Mutating a nanobody against a Bacteroidota ferredoxin

The starting design was a 116-residue nanobody that sat with all three CDR loops against a patch of helix and loop on a ferredoxin from Bacteroidota.

Target: MGQITIENLNNKEISNTDNSKSVLDIIHESGIDWMHACGKKGRCTTCKIIVVEGADQLSPIEETEQLLFDAGKLQSGERVACQAKLLGDVKVRVADKNKFPHMTYTA

Starting design: QLQLVESGGGLVQAGGSMRLSCAASGSIINFIMGWHRQAPGKQRELVAAIYAGRTSYDDSVKGRFTISRDNTKNTVYLQMNSLKVEDTAVYYCARSYGKSYRGTYWGQGTQVTVSS

Structure prediction before any mutation:
């Protein structure tokens, strides 16, 4: 169980008690729009999160996600939300490239 | 290519202590890190694993061995106390994906020999 804080969505806090859910599923189930162009399959980076705090409170990187790092599609401090599970408290940001025009972000 | 380099092995008397180090050429923060060992005539076995602050140990080493990590140095340690002759083995550092251990990267190993 843990809490996600989305820093540039006015520090929106989301609590979760199910360690089997991806970070993306937790965000979506709370009613927040988040990009996921590849259908949550871990093949793209549109669902990425920028990890501000609590990097080690996300589940370990798996092979699919590592391929994105190897290809240069994912940078240090970033994770793919559809592949990461929440183990504890984290603070994240929406990347500028992945912001939706219909949403209001606080930085 | 990720490289894992073990050091700190050698000869030690039973009852003694030894600290192994594993230096990684890249970040280890989001990977399961572990120490495995292979004694003569035996299969390689997991000794200890760590992810974040979560550790696990084989029953034969609990209370005697401590795994730890320094994420800023990309280094994993194995502190071995109260060493026994049966701890004699080649010790390998490993970086693993999740629980499957698929795609494990291995170091070259460091020999630990415990004499009576």
């Amino acid at each position: 169980m843990g809490q996600i804080t989305i820093e540039n969505l006015n520090n929106k806090e989301i609590s979760n008690t199910d360690n089997s859910k991806s970070v993306l599923d937790i965000i979506h189930e709370s009613g927040i729009d988040w990009m996921h162009a590849c259908g949550k399959k871990g093949r793209c980076t549109t669902c990425k999160i920028i990890v501000v705090e609590g990097a080690d409170q996300l589940s370990p990187i798996e092979e699919t996600e590592q391929l994105l790092f190897d290809a240069g599609k994912l940078q240090s401090g970033e994770r793919v939300a559809c592949q990461a599970k929440l183990l504890g408290d984290v603070k994240v940001r929406v990347a500028d490239k992945n912001k939706f025009p219909h949403m209001t972000y606080t930085a | 290519q990720l490289q894992l380099v073990e050091s700190g092995g050698g000869l030690v008397q039973a009852g003694g202590s030894m600290r192994l180090s594993c230096a990684a050429s890249g970040s280890i923060i989001n990977f399961i890190m572990g120490w495995h060992r292979q004694a003569p005539g035996k299969q390689r076995e997991l000794v200890a694993a760590i992810y974040a602050g979560r550790t696990s140990y084989d029953d034969s080493v609990k209370g005697r061995f401590t795994i730890s990590r320094d994420n800023t140095k990309n280094t994993v340690y194995l502190q071995m106390n109260s060493l026994k002759v049966e701890d004699t083995a080649v010790y390998y550092c490993a970086r693993s994906y999740g629980k499957s251990y698929r795609g494990t990267y291995w170091g070259q190993g460091t020999q630990v020999t415990v004499s009576s």

Numbering runs sequentially along each chain and follows no antibody scheme. CDR1 lay against target A55, D56, P60 and I61, with a backbone hydrogen bond between binder N30 and target I61. In CDR2, Y51 hydrogen-bonded to the backbone of target L58, while Y97 in CDR3 rested on target E62, E63 and Q66.

All structures and changes in binding described here were computed, not measured. Each trial was compared with the parent, the best design up to that point.

Trial 1 combined N30->Y, A52->H and R54->M. N30 had bonded to the backbones of target A55 and I61, A52 had touched target D56, and R54 target L87. Predicted binding was about the same, and the parent stayed. The nanobody shifted, with Y30 reaching target R79 and H52 target A55, while contact with target L87 fell away. Gains and losses may have cancelled.

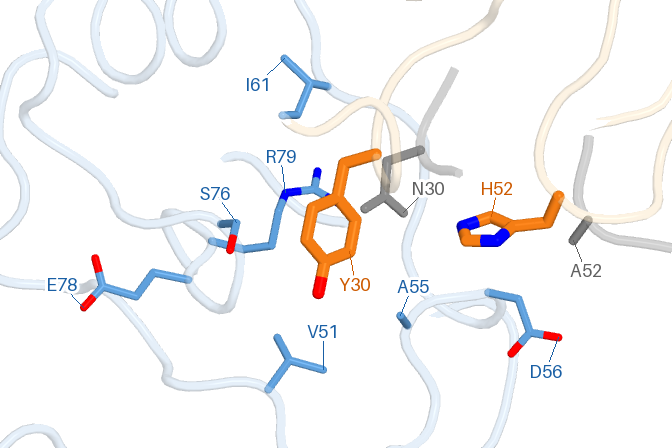
N30->Y and A52->H near target A55, D56, I61 and R79, with old side chains gray, new ones orange and target residues blue. Here and below, any dashes link polar atoms that lie close in one sampled model; a bond that most other predictions lack is treated as absent in the text.

Trial 2 made Y97->E, replacing the ring that lay on target E62, E63 and Q66. The variant was predicted to bind worse and could not be placed reliably. The two target glutamates probably repelled the added negative charge.

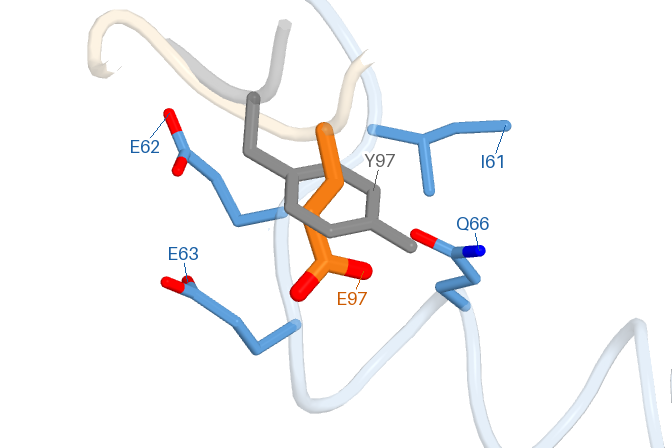
Y97->E beside target E62, E63 and Q66.

Trial 3 introduced F31->Y in CDR1, where phenylalanine had touched target I61. This design was predicted to bind better and became the parent. Y31 kept that contact and also met target Q66, forming a hydrogen bond. The added hydroxyl likely supplied a polar partner without sacrificing the ring's packing.

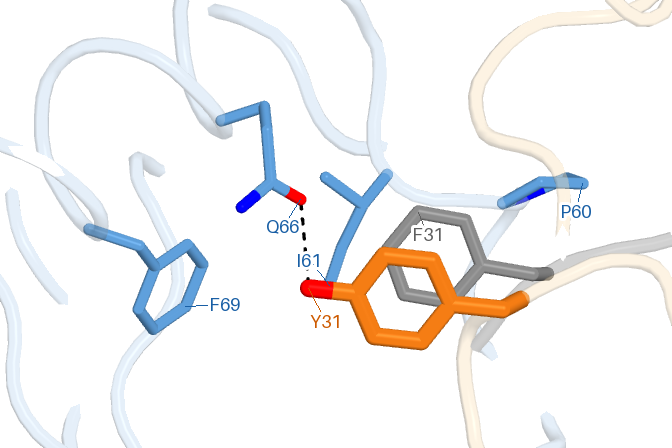
F31->Y with target I61, Q66 and F69.

Trial 4 paired N30->S with I32->L. N30 had bonded to target A55 and I61, and I32 had rested on target P60. Predicted to bind better, the pair was carried forward. S30 kept only the bond to I61, and L32 merely grazed P60. Binder Y97 gained packing on target E62, while binder G98 lost a backbone bond that the parent had made to target I61. These contacts did not explain the gain.

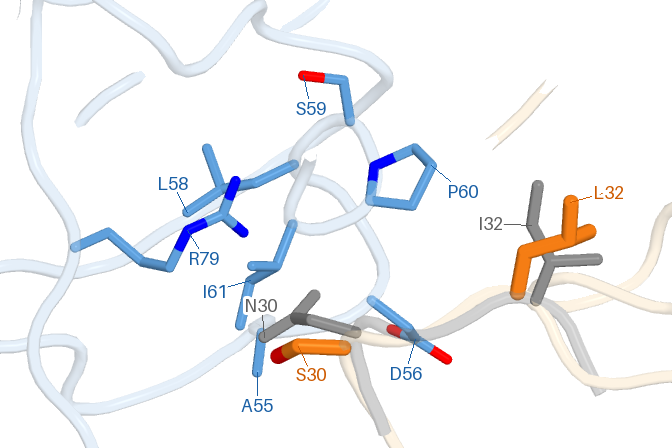
N30->S and I32->L near target A55, P60 and I61.

Trial 5 made R95->K and R102->H in CDR3, whose arginines had brushed target Q66 and E63, respectively. The prediction was for worse binding. Neither replacement held a steady contact, suggesting that arginine's reach or charge was useful near this acidic surface.

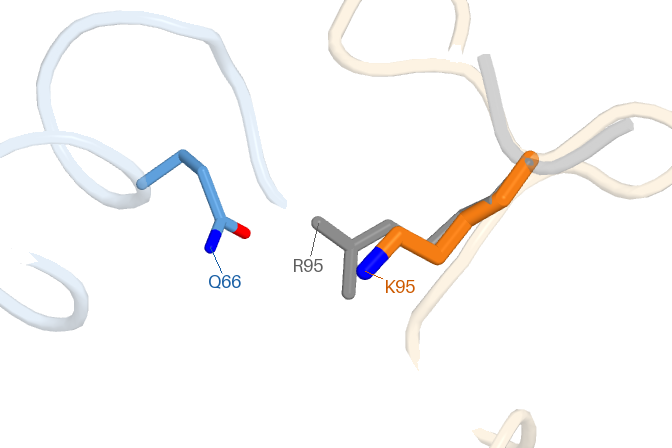
R95->K near target Q66.

Trial 6 tested A52->H alone, at the CDR2 alanine lying against target D56. It was predicted to bind far worse. H52 still touched D56, so the contacts offered no clear cause. The same mutation had been tolerated in trial 1, perhaps because the different neighbors and shifted pose there accommodated the ring.

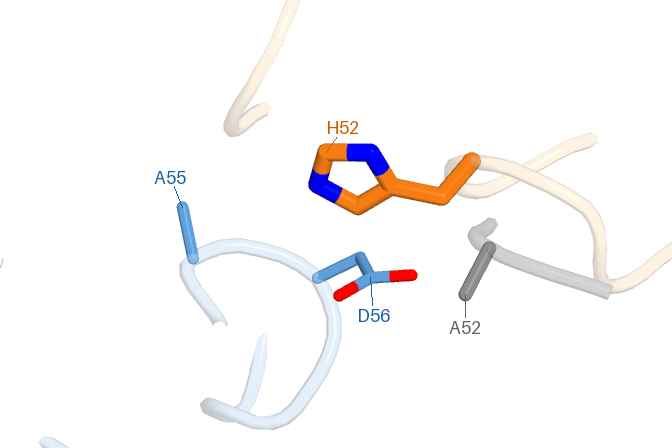
A52->H beside target A55 and D56.

Trial 7 combined S30->L, Y31->L and R102->N. S30 and Y31 had touched target I61, Y31 had bonded to target Q66, and R102 had grazed target E63. Binding was predicted to be worse. L30 kept the backbone bond and N102 bonded to E63, but L31 made only glancing contacts, and binder I29 left target A55 and D56. Losing the tyrosine may have outweighed the new contacts.

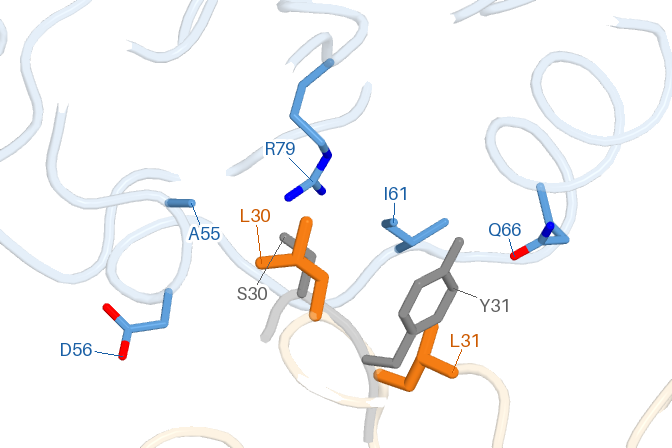
S30->L and Y31->L near target A55, I61 and Q66.

Trial 8 made L32->F and Y51->D. L32 had skimmed target P60, while Y51 had covered target D56, S59 and P60 and bonded to target L58. The result was predicted to bind far worse, with no dependable pose. Trading a broad ring for a carboxylate near D56 was a plausible cause, although F32 could have contributed.

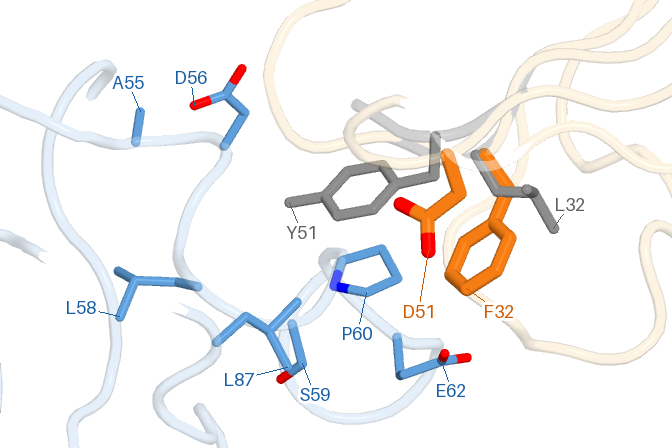
Y51->D and L32->F, overlaid on the parent's pose, near target D56, L58, S59 and P60.

Trial 9 brought Y97->L and K99->R into CDR3. Y97 had lain on target E62, E63 and Q66, whereas K99 had no lasting contact. Better binding was predicted, and both mutations were kept. L97 touched E63 and Q66, R99 remained free, and binder G98 regained its backbone bond to target I61. The smaller leucine may have let the loop settle closer, though neither mutation was tested alone.

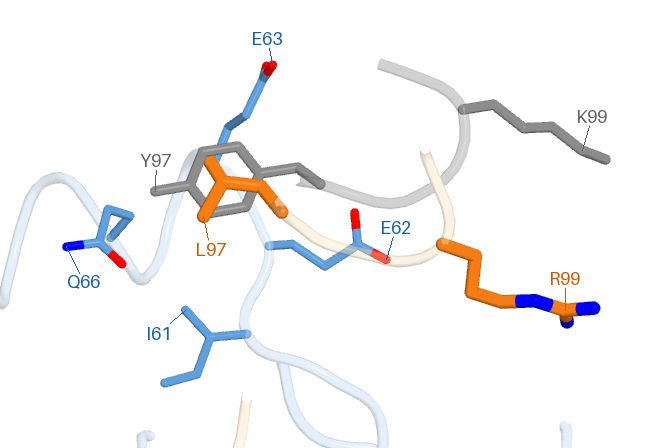
Y97->L and K99->R with target I61, E62, E63 and Q66.

Trial 10 combined S30->W, Y51->F and G98->H. S30 and G98 had both bonded to the backbone of target I61, and Y51 to that of target L58. This variant was predicted to bind far worse, and its placement was uncertain. Phenylalanine lacks tyrosine's hydrogen-bonding hydroxyl, and the other mutations added bulk where the backbones met, so any of the three could have hurt.

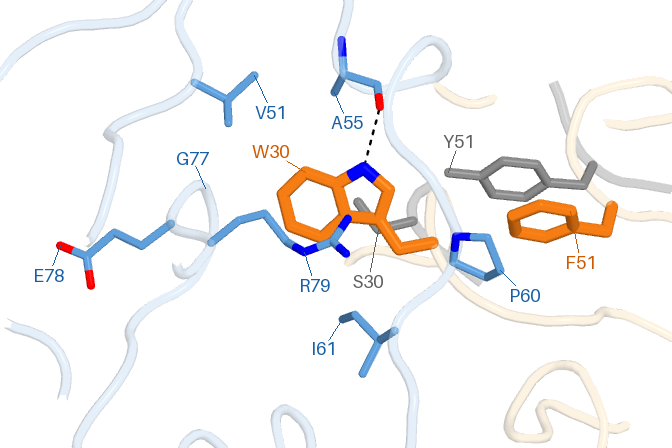
S30->W and Y51->F near target A55, P60, I61 and R79.

Trial 11 made L97->H, where leucine had rested on target E63 and Q66. Predicted binding was far worse, and no reliable pose emerged. Since tyrosine and leucine had both served here and glutamate had not, the position probably favored hydrophobic packing against the carbon portions of those target side chains.

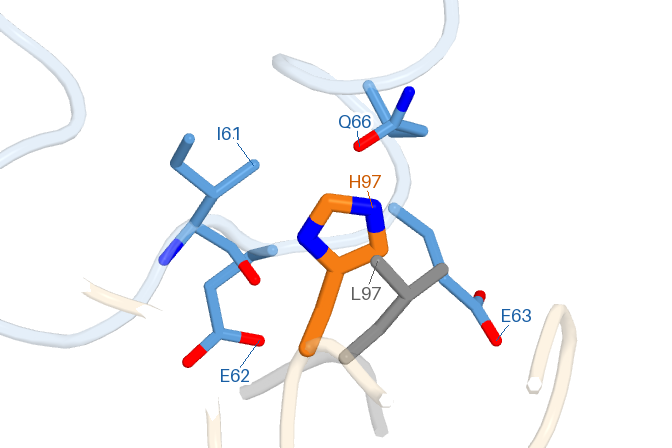
L97->H, overlaid on the parent's pose, beside target E62, E63 and Q66.

Trial 12 introduced I29->V, S96->L and G103->P. I29 had touched target A55 and D56, while the two CDR3 residues had no steady contacts. The trio was predicted to bind better and gave the new parent. V29 kept both contacts, and L96 and P103 stayed off the target. However, binder L97 and R99 now met target E62, with R99 forming a salt bridge. The mutations may have acted indirectly by reshaping or stiffening CDR3.

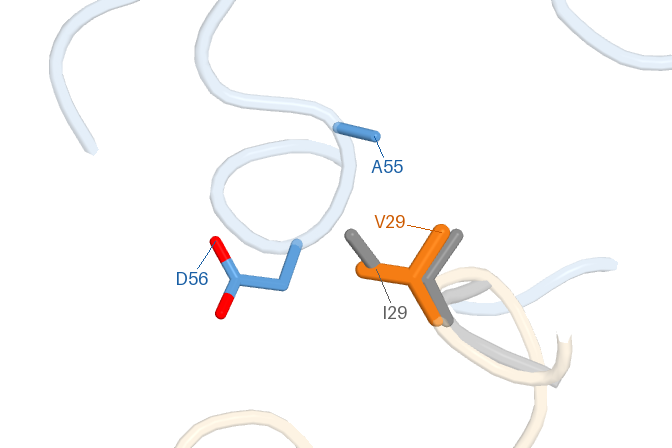
I29->V beside target A55 and D56.

Trial 13 made R99->K, S100->Y and R102->H. R99 and R102 had formed salt bridges with target E62 and E63, respectively, and S100 had brushed E63. The design was predicted to bind worse. Both bridges vanished, as did the backbone bond from binder G98, and Y100 found no stable partner. As in trial 5, lysine and histidine seemed poor substitutes for arginine's long, charged side chain.

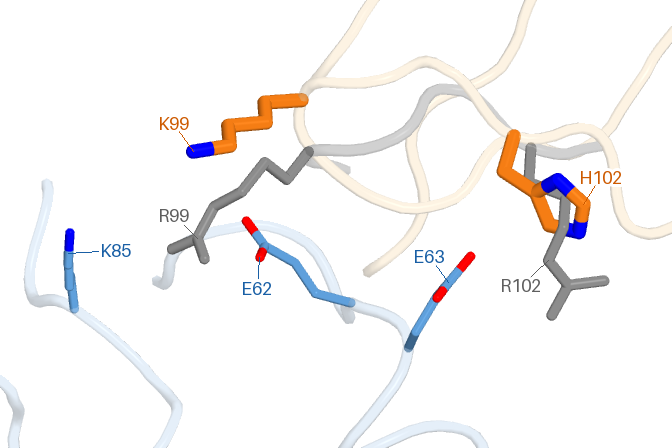
R99->K and R102->H near target E62 and E63.

Trial 14 combined L32->Y, G98->E and S100->I. L32 and S100 had lightly touched target P60 and E63, and G98 had bonded to target I61. Far worse binding was predicted. Y32 and E98 both lay on P60, but E98 sat close to target E62, and binder R99 lost its packing there. Repulsion between the glutamates was a likely contributor.

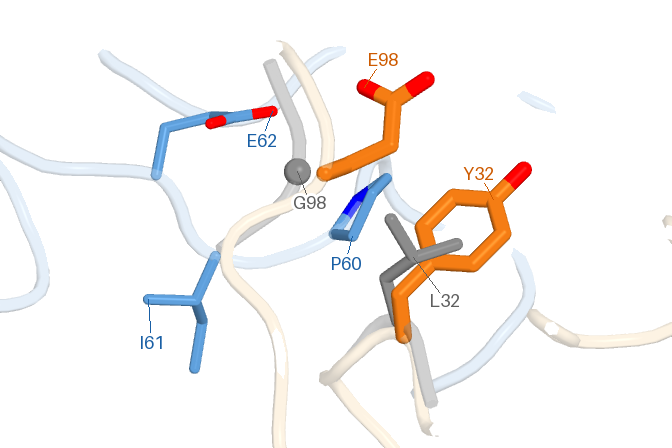
G98->E and L32->Y with target P60, I61 and E62.

Trial 15 paired S30->K with Y31->I, replacing residues that had packed against target I61 and bonded to target I61 and Q66, respectively. The pair was predicted to bind far worse, with no trustworthy pose. As in trial 7, a larger residue at position 30 accompanied loss of the tyrosine, so their effects could not be separated.

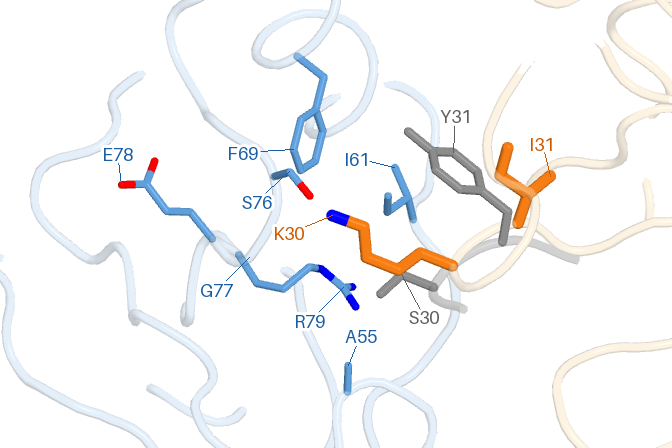
S30->K and Y31->I near target A55, I61, F69 and R79.

Trial 16 made Y31->G, Y51->E and R99->S, at residues that had bonded to target Q66, L58 and E62, respectively. It was predicted to bind far worse and could not be positioned with confidence. Removing an anchor from every CDR, while adding an acid near target D56, probably left too little to hold the interface.

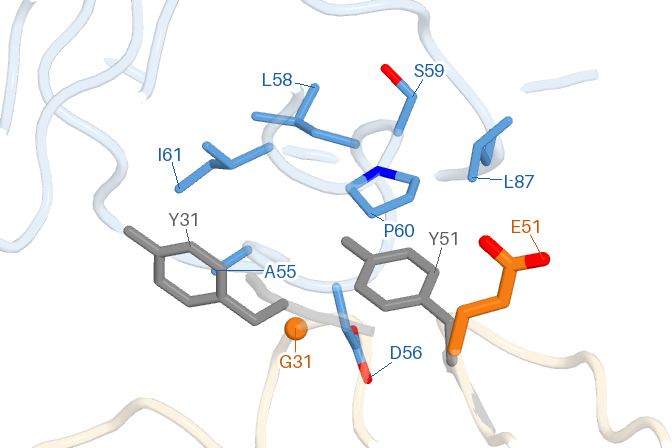
Y51->E and Y31->G, overlaid on the parent's pose, near target D56, L58, P60 and I61.

The best design came from trial 12 and was predicted to bind far better than the start, with a confidently modelled interface. It carried I29->V, N30->S, F31->Y, I32->L, S96->L, Y97->L, K99->R and G103->P.

Final design: QLQLVESGGGLVQAGGSMRLSCAASGSIVSYLMGWHRQAPGKQRELVAAIYAGRTSYDDSVKGRFTISRDNTKNTVYLQMNSLKVEDTAVYYCARLLGRSYRPTYWGQGTQVTVSS

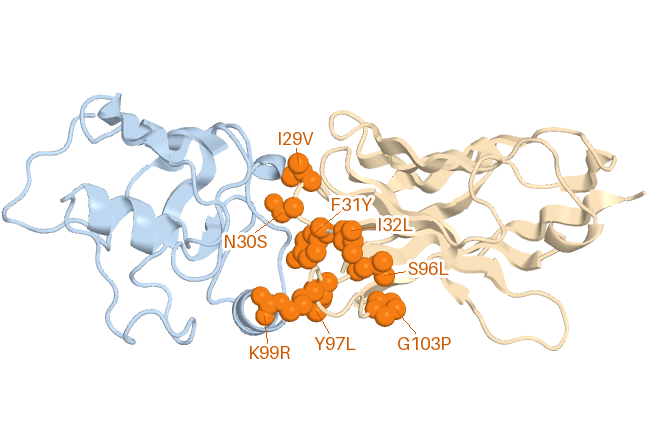
The final complex, with the target pale blue, the binder pale orange and side chains that differ from the start as orange spheres.

Overall, the predictions favored a binder that held the backbone of target I61 through small residues, S30 and G98. They favored tyrosines at binder positions 31 and 51, each combining packing with a hydrogen bond, to target Q66 and L58 respectively. Compact V29 and A52 sat against target D56. The acidic target pair E62 and E63 was best met by a hydrophobic leucine at binder position 97 and arginines at 99 and 102. The predictions argued against acids at binder positions 51, 97 and 98, histidine at 97 or on its own at 52, and loss of the anchoring tyrosines or arginines, although several of these lessons rested on mutations tested only in combination.